The target is an IclR helix-turn-helix domain-containing protein from Bradyrhizobium.

Target sequence: MPQQPPKLYYIARLWIELSQQLERTMIPSTRARPSARSGLVQVGTAVFIGTVEDRPMTATNVADYIGIPRSTVIRHLRTLRRDGRVQEIGGALYRTSSRQLERMLRQDHRTAVKLVRSTSERLSRS

Starting nanobody, numbered sequentially along the chain: DVQLQASGGGSVQAGGSLRLSCVASQNLPDFVRMGWYRQVPGSQRERVALILSDYTLYAGSVEGRFTISRDNAKNSIYLQMNNLKPEDSAVYYCRAIDDDEYWGQGTQVTVSS

Modelled complex:
């Protein structure tokens, strides 16, 4: 009888593939700093969640939410703002720019939903 | 430069329904957040409903009674308000959030007991 991998295997694949998908729009192709990629995606995604919920976030809000130092979050927010992924709106609040929302909705959304749905089906069968 | 025109307000008895409309002066793609806010005199504006693509968000006090929708072909959003209560009486404003923010003129909703 063939052995099936544990359910955590499918979840781990989903996490990697979702992270790679979000990187494609969050980080410009011209950026040559791969060691910062995970942090940029985490911060950018946290800001996106706040944007969708109409709760723009401070650096402190992001740091508390994703569990990384505030100084690191501020550095990533500066990079994301320079790259046009987030915008600062009065009071040191941040939200995802409209152009980045367009990228995520046009380039990431369908693929990300498909990855989650296919993973859910595989978890149900195993 | 986006201009928003809200309409559809009026007076209704408690339990009644109204449908608000907001027309934008130009096409607003579905990644532009749009929504409805309301204000009673002496209070701050409060979010009633927000729409981004097919995601909708409601204030707890209106959830299950109000429905926001978007028709991109007509550059419009709507707020269907059912089972209205006197507490829903306010001036209702539509809002579009691009990189800038745009507000429509208010439309008065009055719900009598």
């Amino acid at each position: 009888m063939p052995q099936q991998p544990p359910k955590l295997y499918y979840i781990a694949r989903l996490w990697i593939e979702l992270s790679q998908q979000l990187e494609r729009t969050m980080i410009p192709s011209t950026r040559a700093r791969p060691s910062a990629r995970s942090g940029l995606v985490q911060v950018g995604t946290a800001v996106f969640i706040g944007t969708v919920e109409d709760r723009p976030m401070t650096a402190t809000n992001v740091a508390d939410y994703i569990g990384i130092p505030r100084s690191t979050v501020i550095r990533h927010l500066r990079t994301l703002r320079r790259d046009g992924r987030v915008q600062e709106i009065g009071g040191a609040l941040y939200r995802t720019s409209s152009r980045q929302l367009e990228r995520m909705l046009r380039q990431d959304h369908r693929t990300a939903v498909k990855l989650v749905r296919s993973t859910s089906e595989r978890l149900s069968r195993s | 430069d986006v201009q928003l025109q809200a309409s559809g307000g009026g007076s209704v008895q408690a339990g009644g329904s109204l449908r608000l409309s907001c027309v934008a002066s130009q096409n607003l793609p579905d990644f532009v957040r749009m929504g409805w806010y309301r204000q009673v005199p002496g209070s701050q504006r409060e979010r009633v409903a927000l729409i981004l693509s097919d995601y909708t968000l409601y204030a707890g006090s209106v959830e299950g009674r109000f429905t926001i929708s978007r028709d991109n072909a007509k550059n419009s959003i709507y707020l269907q308000m059912n089972n209205l209560k006197p507490e829903d009486s306010a001036v209702y404003y539509c809002r579009a959030i691009d990189d800038d923010e745009y507000w429509g003129q208010g439309t008065q909703v009055t719900v009598s007991s």

All structures and binding effects described here are predicted by computation, not measured.

What does T56I + D100N + E101D do to the starting design?

Prediction: The trio is expected to help. In CDR3, the shorter D101 keeps the salt bridge to target R95, while N100 only grazes that arginine. I56, in CDR2, makes no steady contact. Several interactions disappear, including the salt bridge from binder R95 to target D54, so the contacts do not explain the gain. This design becomes the reference, the best so far, on which the next changes are made.

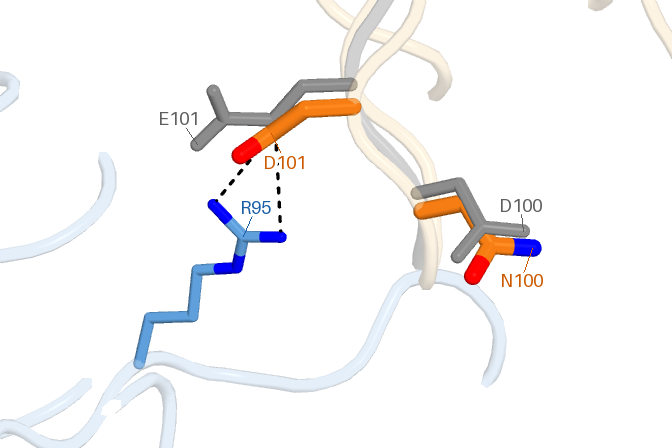
E101D and D100N near target R95, with old side chains in gray, new ones in orange and target residues in blue. In every panel, a dashed line is a polar contact in that particular model; only those that persist from model to model count as bonds in the text.

How does P29A + R33Q + M34L + L57F compare?

Prediction: Binding is expected to stay about the same, and the reference stands. In CDR1, Q33 gives up a hydrogen bond to the backbone of target T51, but packs against target L101 and removes a positive charge near target R95. F57, in CDR2, rests on target V52 instead of E53. Neither A29 nor L34 makes steady contact. The gains and losses may cancel.

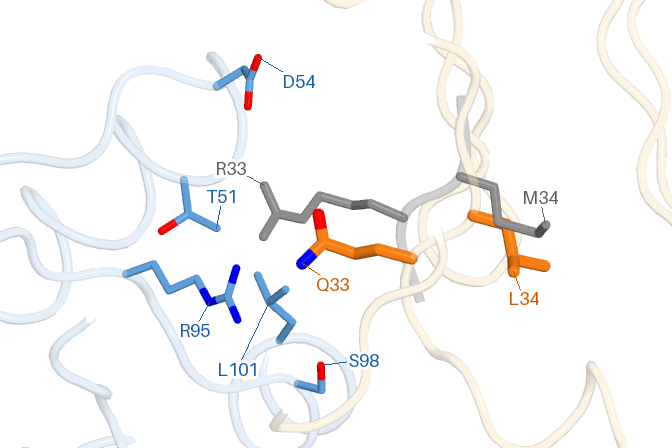
R33Q and M34L with target T51, D54, R95, S98 and L101.

What happens with L28I + P29S + S53L + Y55F?

Prediction: These changes are predicted to boost binding, and all become part of the reference. In CDR2, S53 only brushed target L105, whereas L53 lies against E102, L105 and R106 on a target helix. F55 packs on L105 and H109 of that helix, where Y55 touched target V52. The CDR1 residues I28 and S29 make no steady contact, though nearby V32 replaces F31 against target S98 and L101. Covering L105 with nonpolar side chains is a plausible source of the gain.

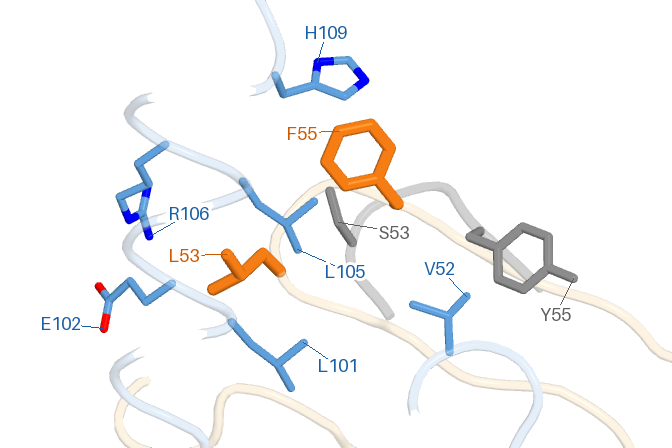
S53L and Y55F with target V52, L101, E102, L105, R106 and H109.

Where does L53G + L57E + R95Y lead?

Prediction: A large loss is predicted, with no reliable binding pose. Glycine removes the side chain that covered the target helix, and E57 puts a charge where leucine skimmed target V52. Tyrosine cannot form the salt bridge that binder R95, in CDR3, again makes with target D54 in the reference. Any of these could be responsible.

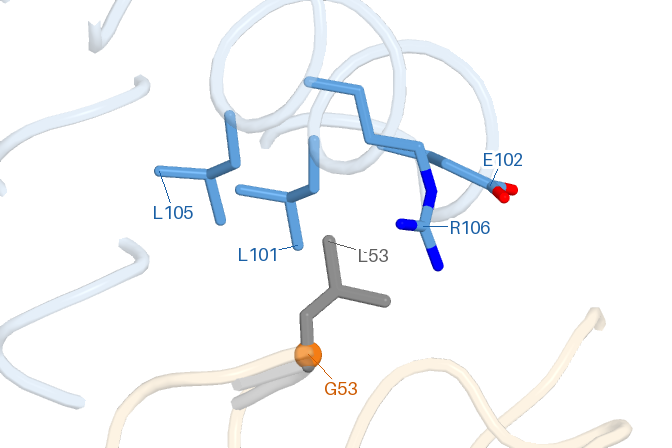
L53G overlaid on the reference pose, with target L101, E102, L105 and R106.

What about L52V + L57M + I97L + D99K?

Prediction: This variant is expected to be a much weaker binder, and its placement is uncertain. In the reference, binder L52 packs on target L105, L57 and I97 make only glancing contacts, and the backbone of D99 hydrogen-bonds to target Q87. Shortening CDR2 residue 52 or reversing the charge at CDR3 residue 99 might unsettle this arrangement.

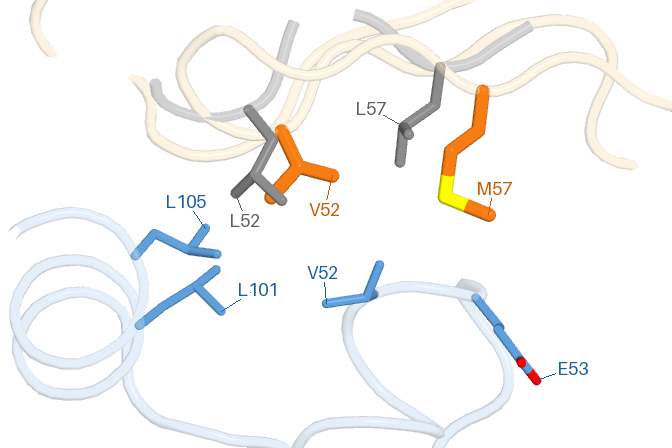
L52V and L57M with target V52, E53, L101 and L105.

How does the binder fare with L53E + F55Q + I97Y + D99A?

Prediction: The set is predicted to impair binding severely, leaving no dependable pose. Both nonpolar side chains at 53 and 55 turn polar, and E53 would bring a negative charge near target E102. That is a plausible cost, although the two CDR3 changes may also contribute.

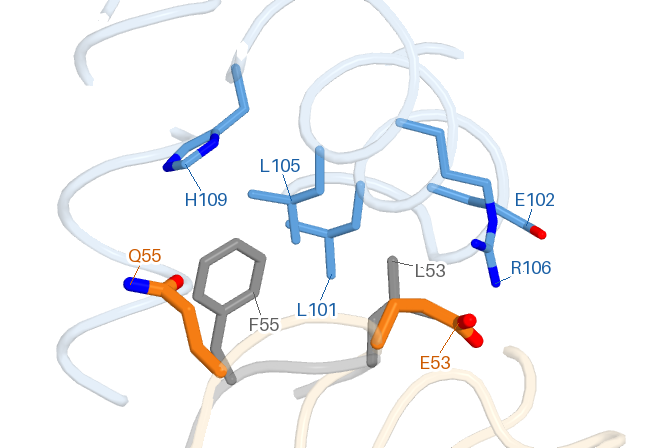
L53E and F55Q overlaid on the reference pose, with target L101, E102, L105, R106 and H109.

What is the effect of R33Q + L57M?

Prediction: The pair is predicted to improve binding, and it is carried into the reference. Q33 packs on target L101 as arginine did, without placing a like charge near target R95. Flexible M57 settles against target V52, which leucine hardly reached, while binder Y37 loses its hydrogen bond to target D54. Less repulsion and closer packing could both matter, though R33Q brought no net gain alongside other changes in the second trial.

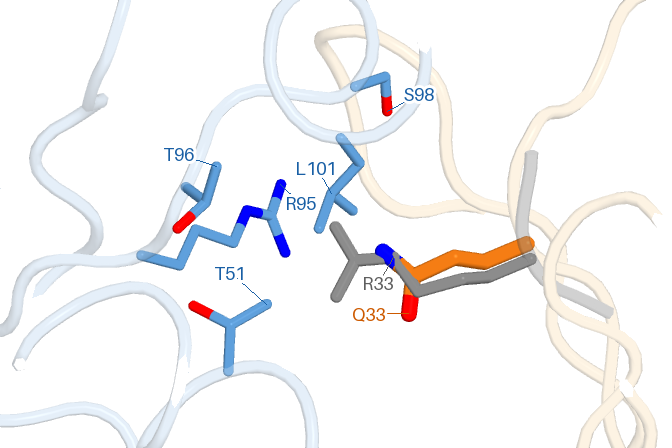
R33Q with target T51, R95, T96, S98 and L101.

What comes of L53E + D98T + D99E + D101Y?

Prediction: Binding is expected to diminish sharply, and no trustworthy pose emerges. Glutamate again replaces the leucine on the target helix, and Y101 cannot form a salt bridge with target R95. Binder D98 and D99 bonded to target S98 and Q87 through their backbones, so replacing them might act through loop shape.

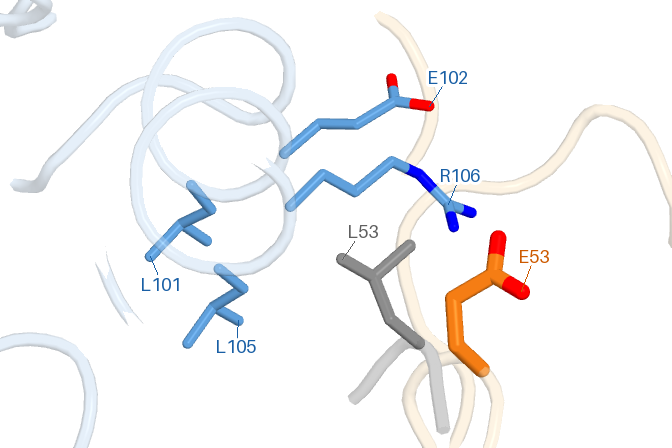
L53E overlaid on the reference pose, with target L101, E102, L105 and R106.

How does L53R + F55Y play out?

Prediction: The pair is expected to hurt. R53 gains a salt bridge with target E102, but stops packing on target R106 and puts a like charge beside it. Y55 keeps its packing and adds a hydrogen bond to target H109. New polar bonds may not repay the repulsion and the cost of shedding water.

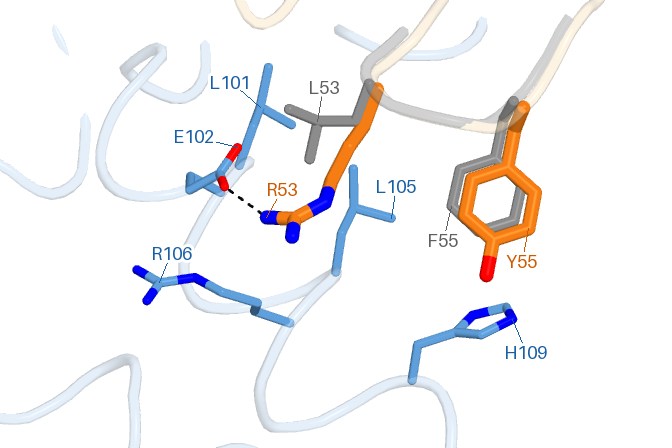
L53R and F55Y with target L101, E102, L105, R106 and H109.

And L52V + L53R?

Prediction: Here the predicted loss is large. R53 again pairs with target E102 and sits near R106, this time losing contact with target L105. Binder V52 still touches L105, but M57 comes away from target V52. The smaller valine may compound the cost of arginine by loosening the packing around CDR2.

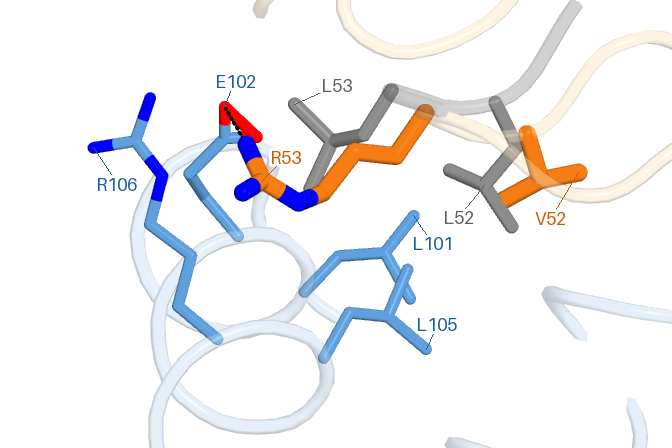
L53R and L52V with target L101, E102, L105 and R106.

What follows from L53Q + I97N + D98L + D99L?

Prediction: A far weaker binder is expected, with no credible pose. Q53 offers a polar amide to the helix patch that leucine covered. Three consecutive CDR3 residues also change, including the two whose backbones bonded to target S98 and Q87, so the cause cannot be narrowed down.

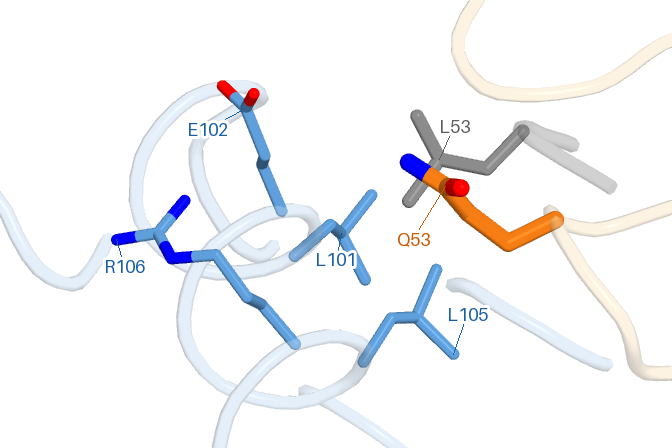
L53Q overlaid on the reference pose, with target L101, E102, L105 and R106.

What does Q33R + F55Y + I56T + N100D do?

Prediction: Restoring these four starting residues is predicted to diminish binding greatly. R33 still packs on target L101 but brings back the positive charge near target R95. Y55 adds its hydrogen bond to target H109, T56 makes no steady contact, and D100 only grazes target R95. Repulsion may contribute, but the contacts hardly account for so large a drop.

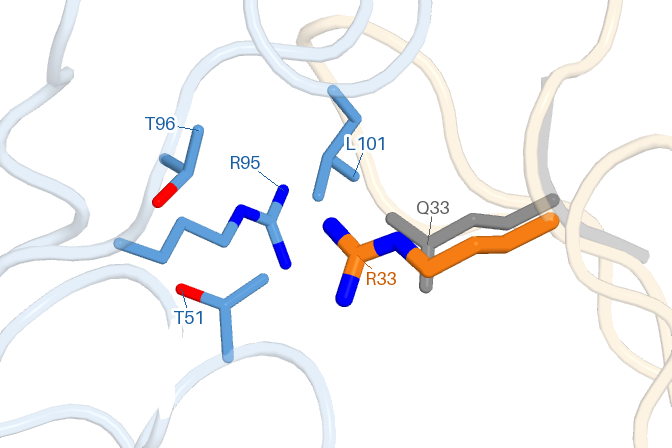
Q33R with target T51, R95, T96 and L101.

How does V32I + M57K + D101N perform?

Prediction: It is expected to hurt badly. In CDR1, I32 adds target E102 to its contacts with S98 and L101, while neighboring Q33 loses L101. K57 no longer packs on target V52, and neutral N101 gives up the salt bridge to target R95. These losses probably outweigh the new contacts, which include closer ties from binder D99 to target Q87 and S98.

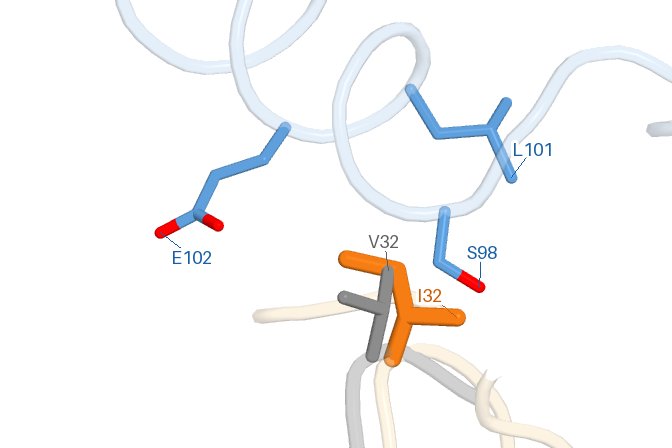
V32I with target S98, L101 and E102.

What happens under L53F + D54F?

Prediction: The result is a steep predicted loss. F53 touches the same target residues as leucine: E102, L105 and R106. Binder F54 loses the slight contact its aspartate had with R106, and framework R47 stops packing on target D54. A rigid ring may fit poorly, or the lost negative charge may matter, but the contacts leave this unresolved.

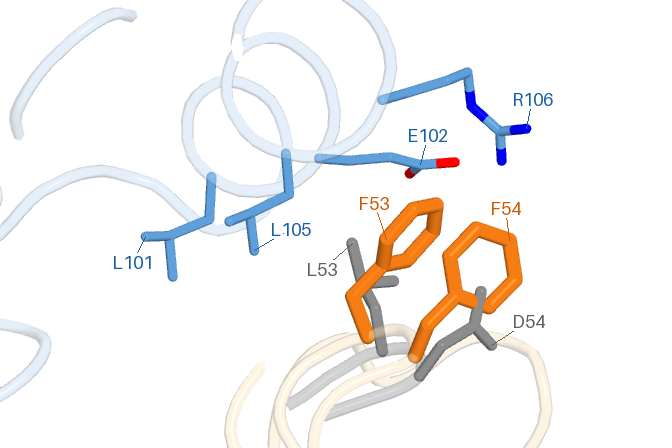
L53F and D54F with target L101, E102, L105 and R106.

Where does M34L + L53R + F55Y + M57F leave the design?

Prediction: Binding is predicted to be strongly impaired. R53 keeps all three helix contacts and forms a salt bridge with target E102, yet again sits near positive R106. Y55 holds target L105 but loses H109, F57 packs on target V52 as methionine did, and L34 makes no steady contact. Repulsion and reduced coverage of the helix may both contribute.

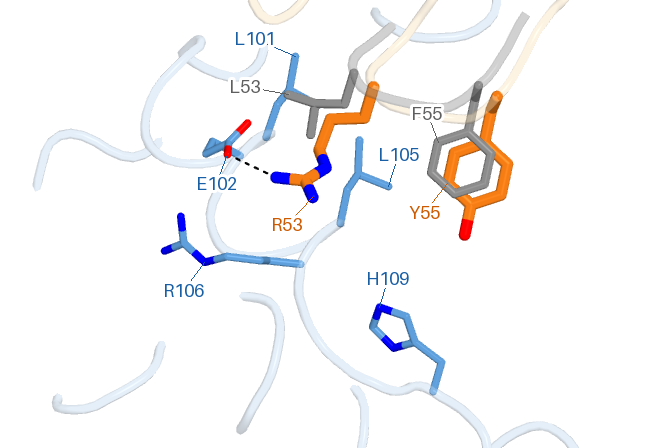
L53R and F55Y with target L101, E102, L105, R106 and H109.

What is the outcome of V32Y + L53Y + M57Y + D99W?

Prediction: This design is expected to be a much weaker binder, with no convincing pose. Large aromatic rings replace three side chains that packed on the target helix and V52, along with the aspartate whose backbone bonded to target Q87. Crowding is a reasonable guess.

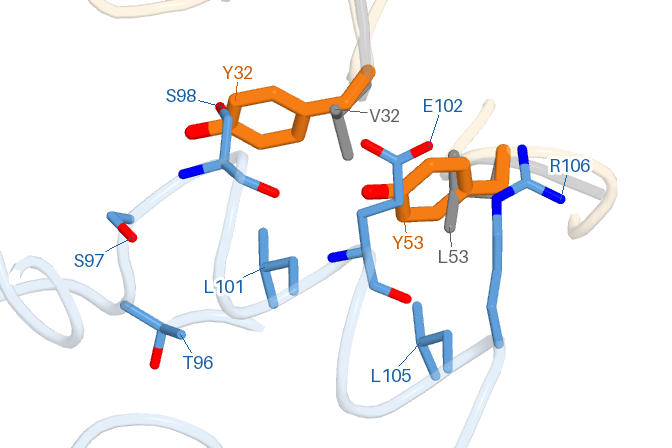
L53Y and V32Y overlaid on the reference pose, with target T96, S97, S98, L101, E102, L105 and R106.

The best design overall is the reference reached with R33Q + L57M, which also carries the changes from the first and third trials. It is predicted to bind far better than the start, and its interface is modelled with confidence.

Final sequence: DVQLQASGGGSVQAGGSLRLSCVASQNISDFVQMGWYRQVPGSQRERVALILLDFIMYAGSVEGRFTISRDNAKNSIYLQMNNLKPEDSAVYYCRAIDDNDYWGQGTQVTVSS

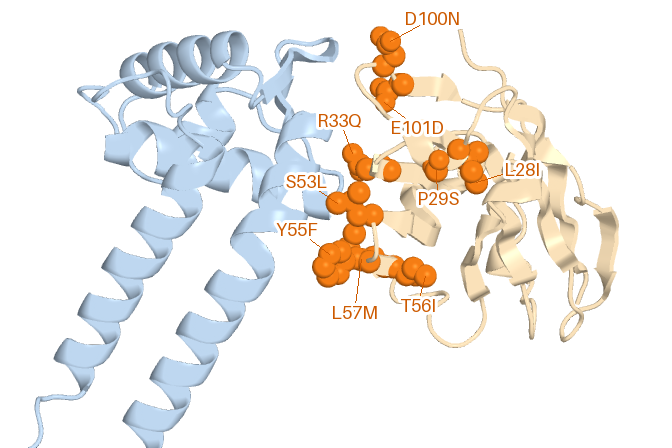
The whole final complex, with the target in pale blue, the binder in pale orange and side chains that differ from the start as orange spheres.

Every trial combined changes, so preferences at single positions are inferences. The predictions favor nonpolar coverage of the target helix from S98 to H109. Binder L52, L53 and F55 surround target L105, while compact V32 and neutral Q33 pack on target L101. Away from the helix, they favor methionine at binder position 57 against target V52.

Polar contacts complete the interface. Binder D101 pairs with target R95, and binder R95 with target D54, so these positions appear to want an acid and a base, respectively. The backbones of binder D98 and D99 bond to target S98 and Q87, and framework R47 bonds to the backbone of target V52.

The predictions argue against swapping L53 for glycine or a charged, polar or aromatic residue, since every variant that did so fared worse. They also discourage shortening L52, placing a charge at 57, restoring arginine at 33 and reworking CDR3 positions 97 to 99. On this target, an extra salt bridge or hydrogen bond does not appear to make up for losing well-fitted nonpolar packing.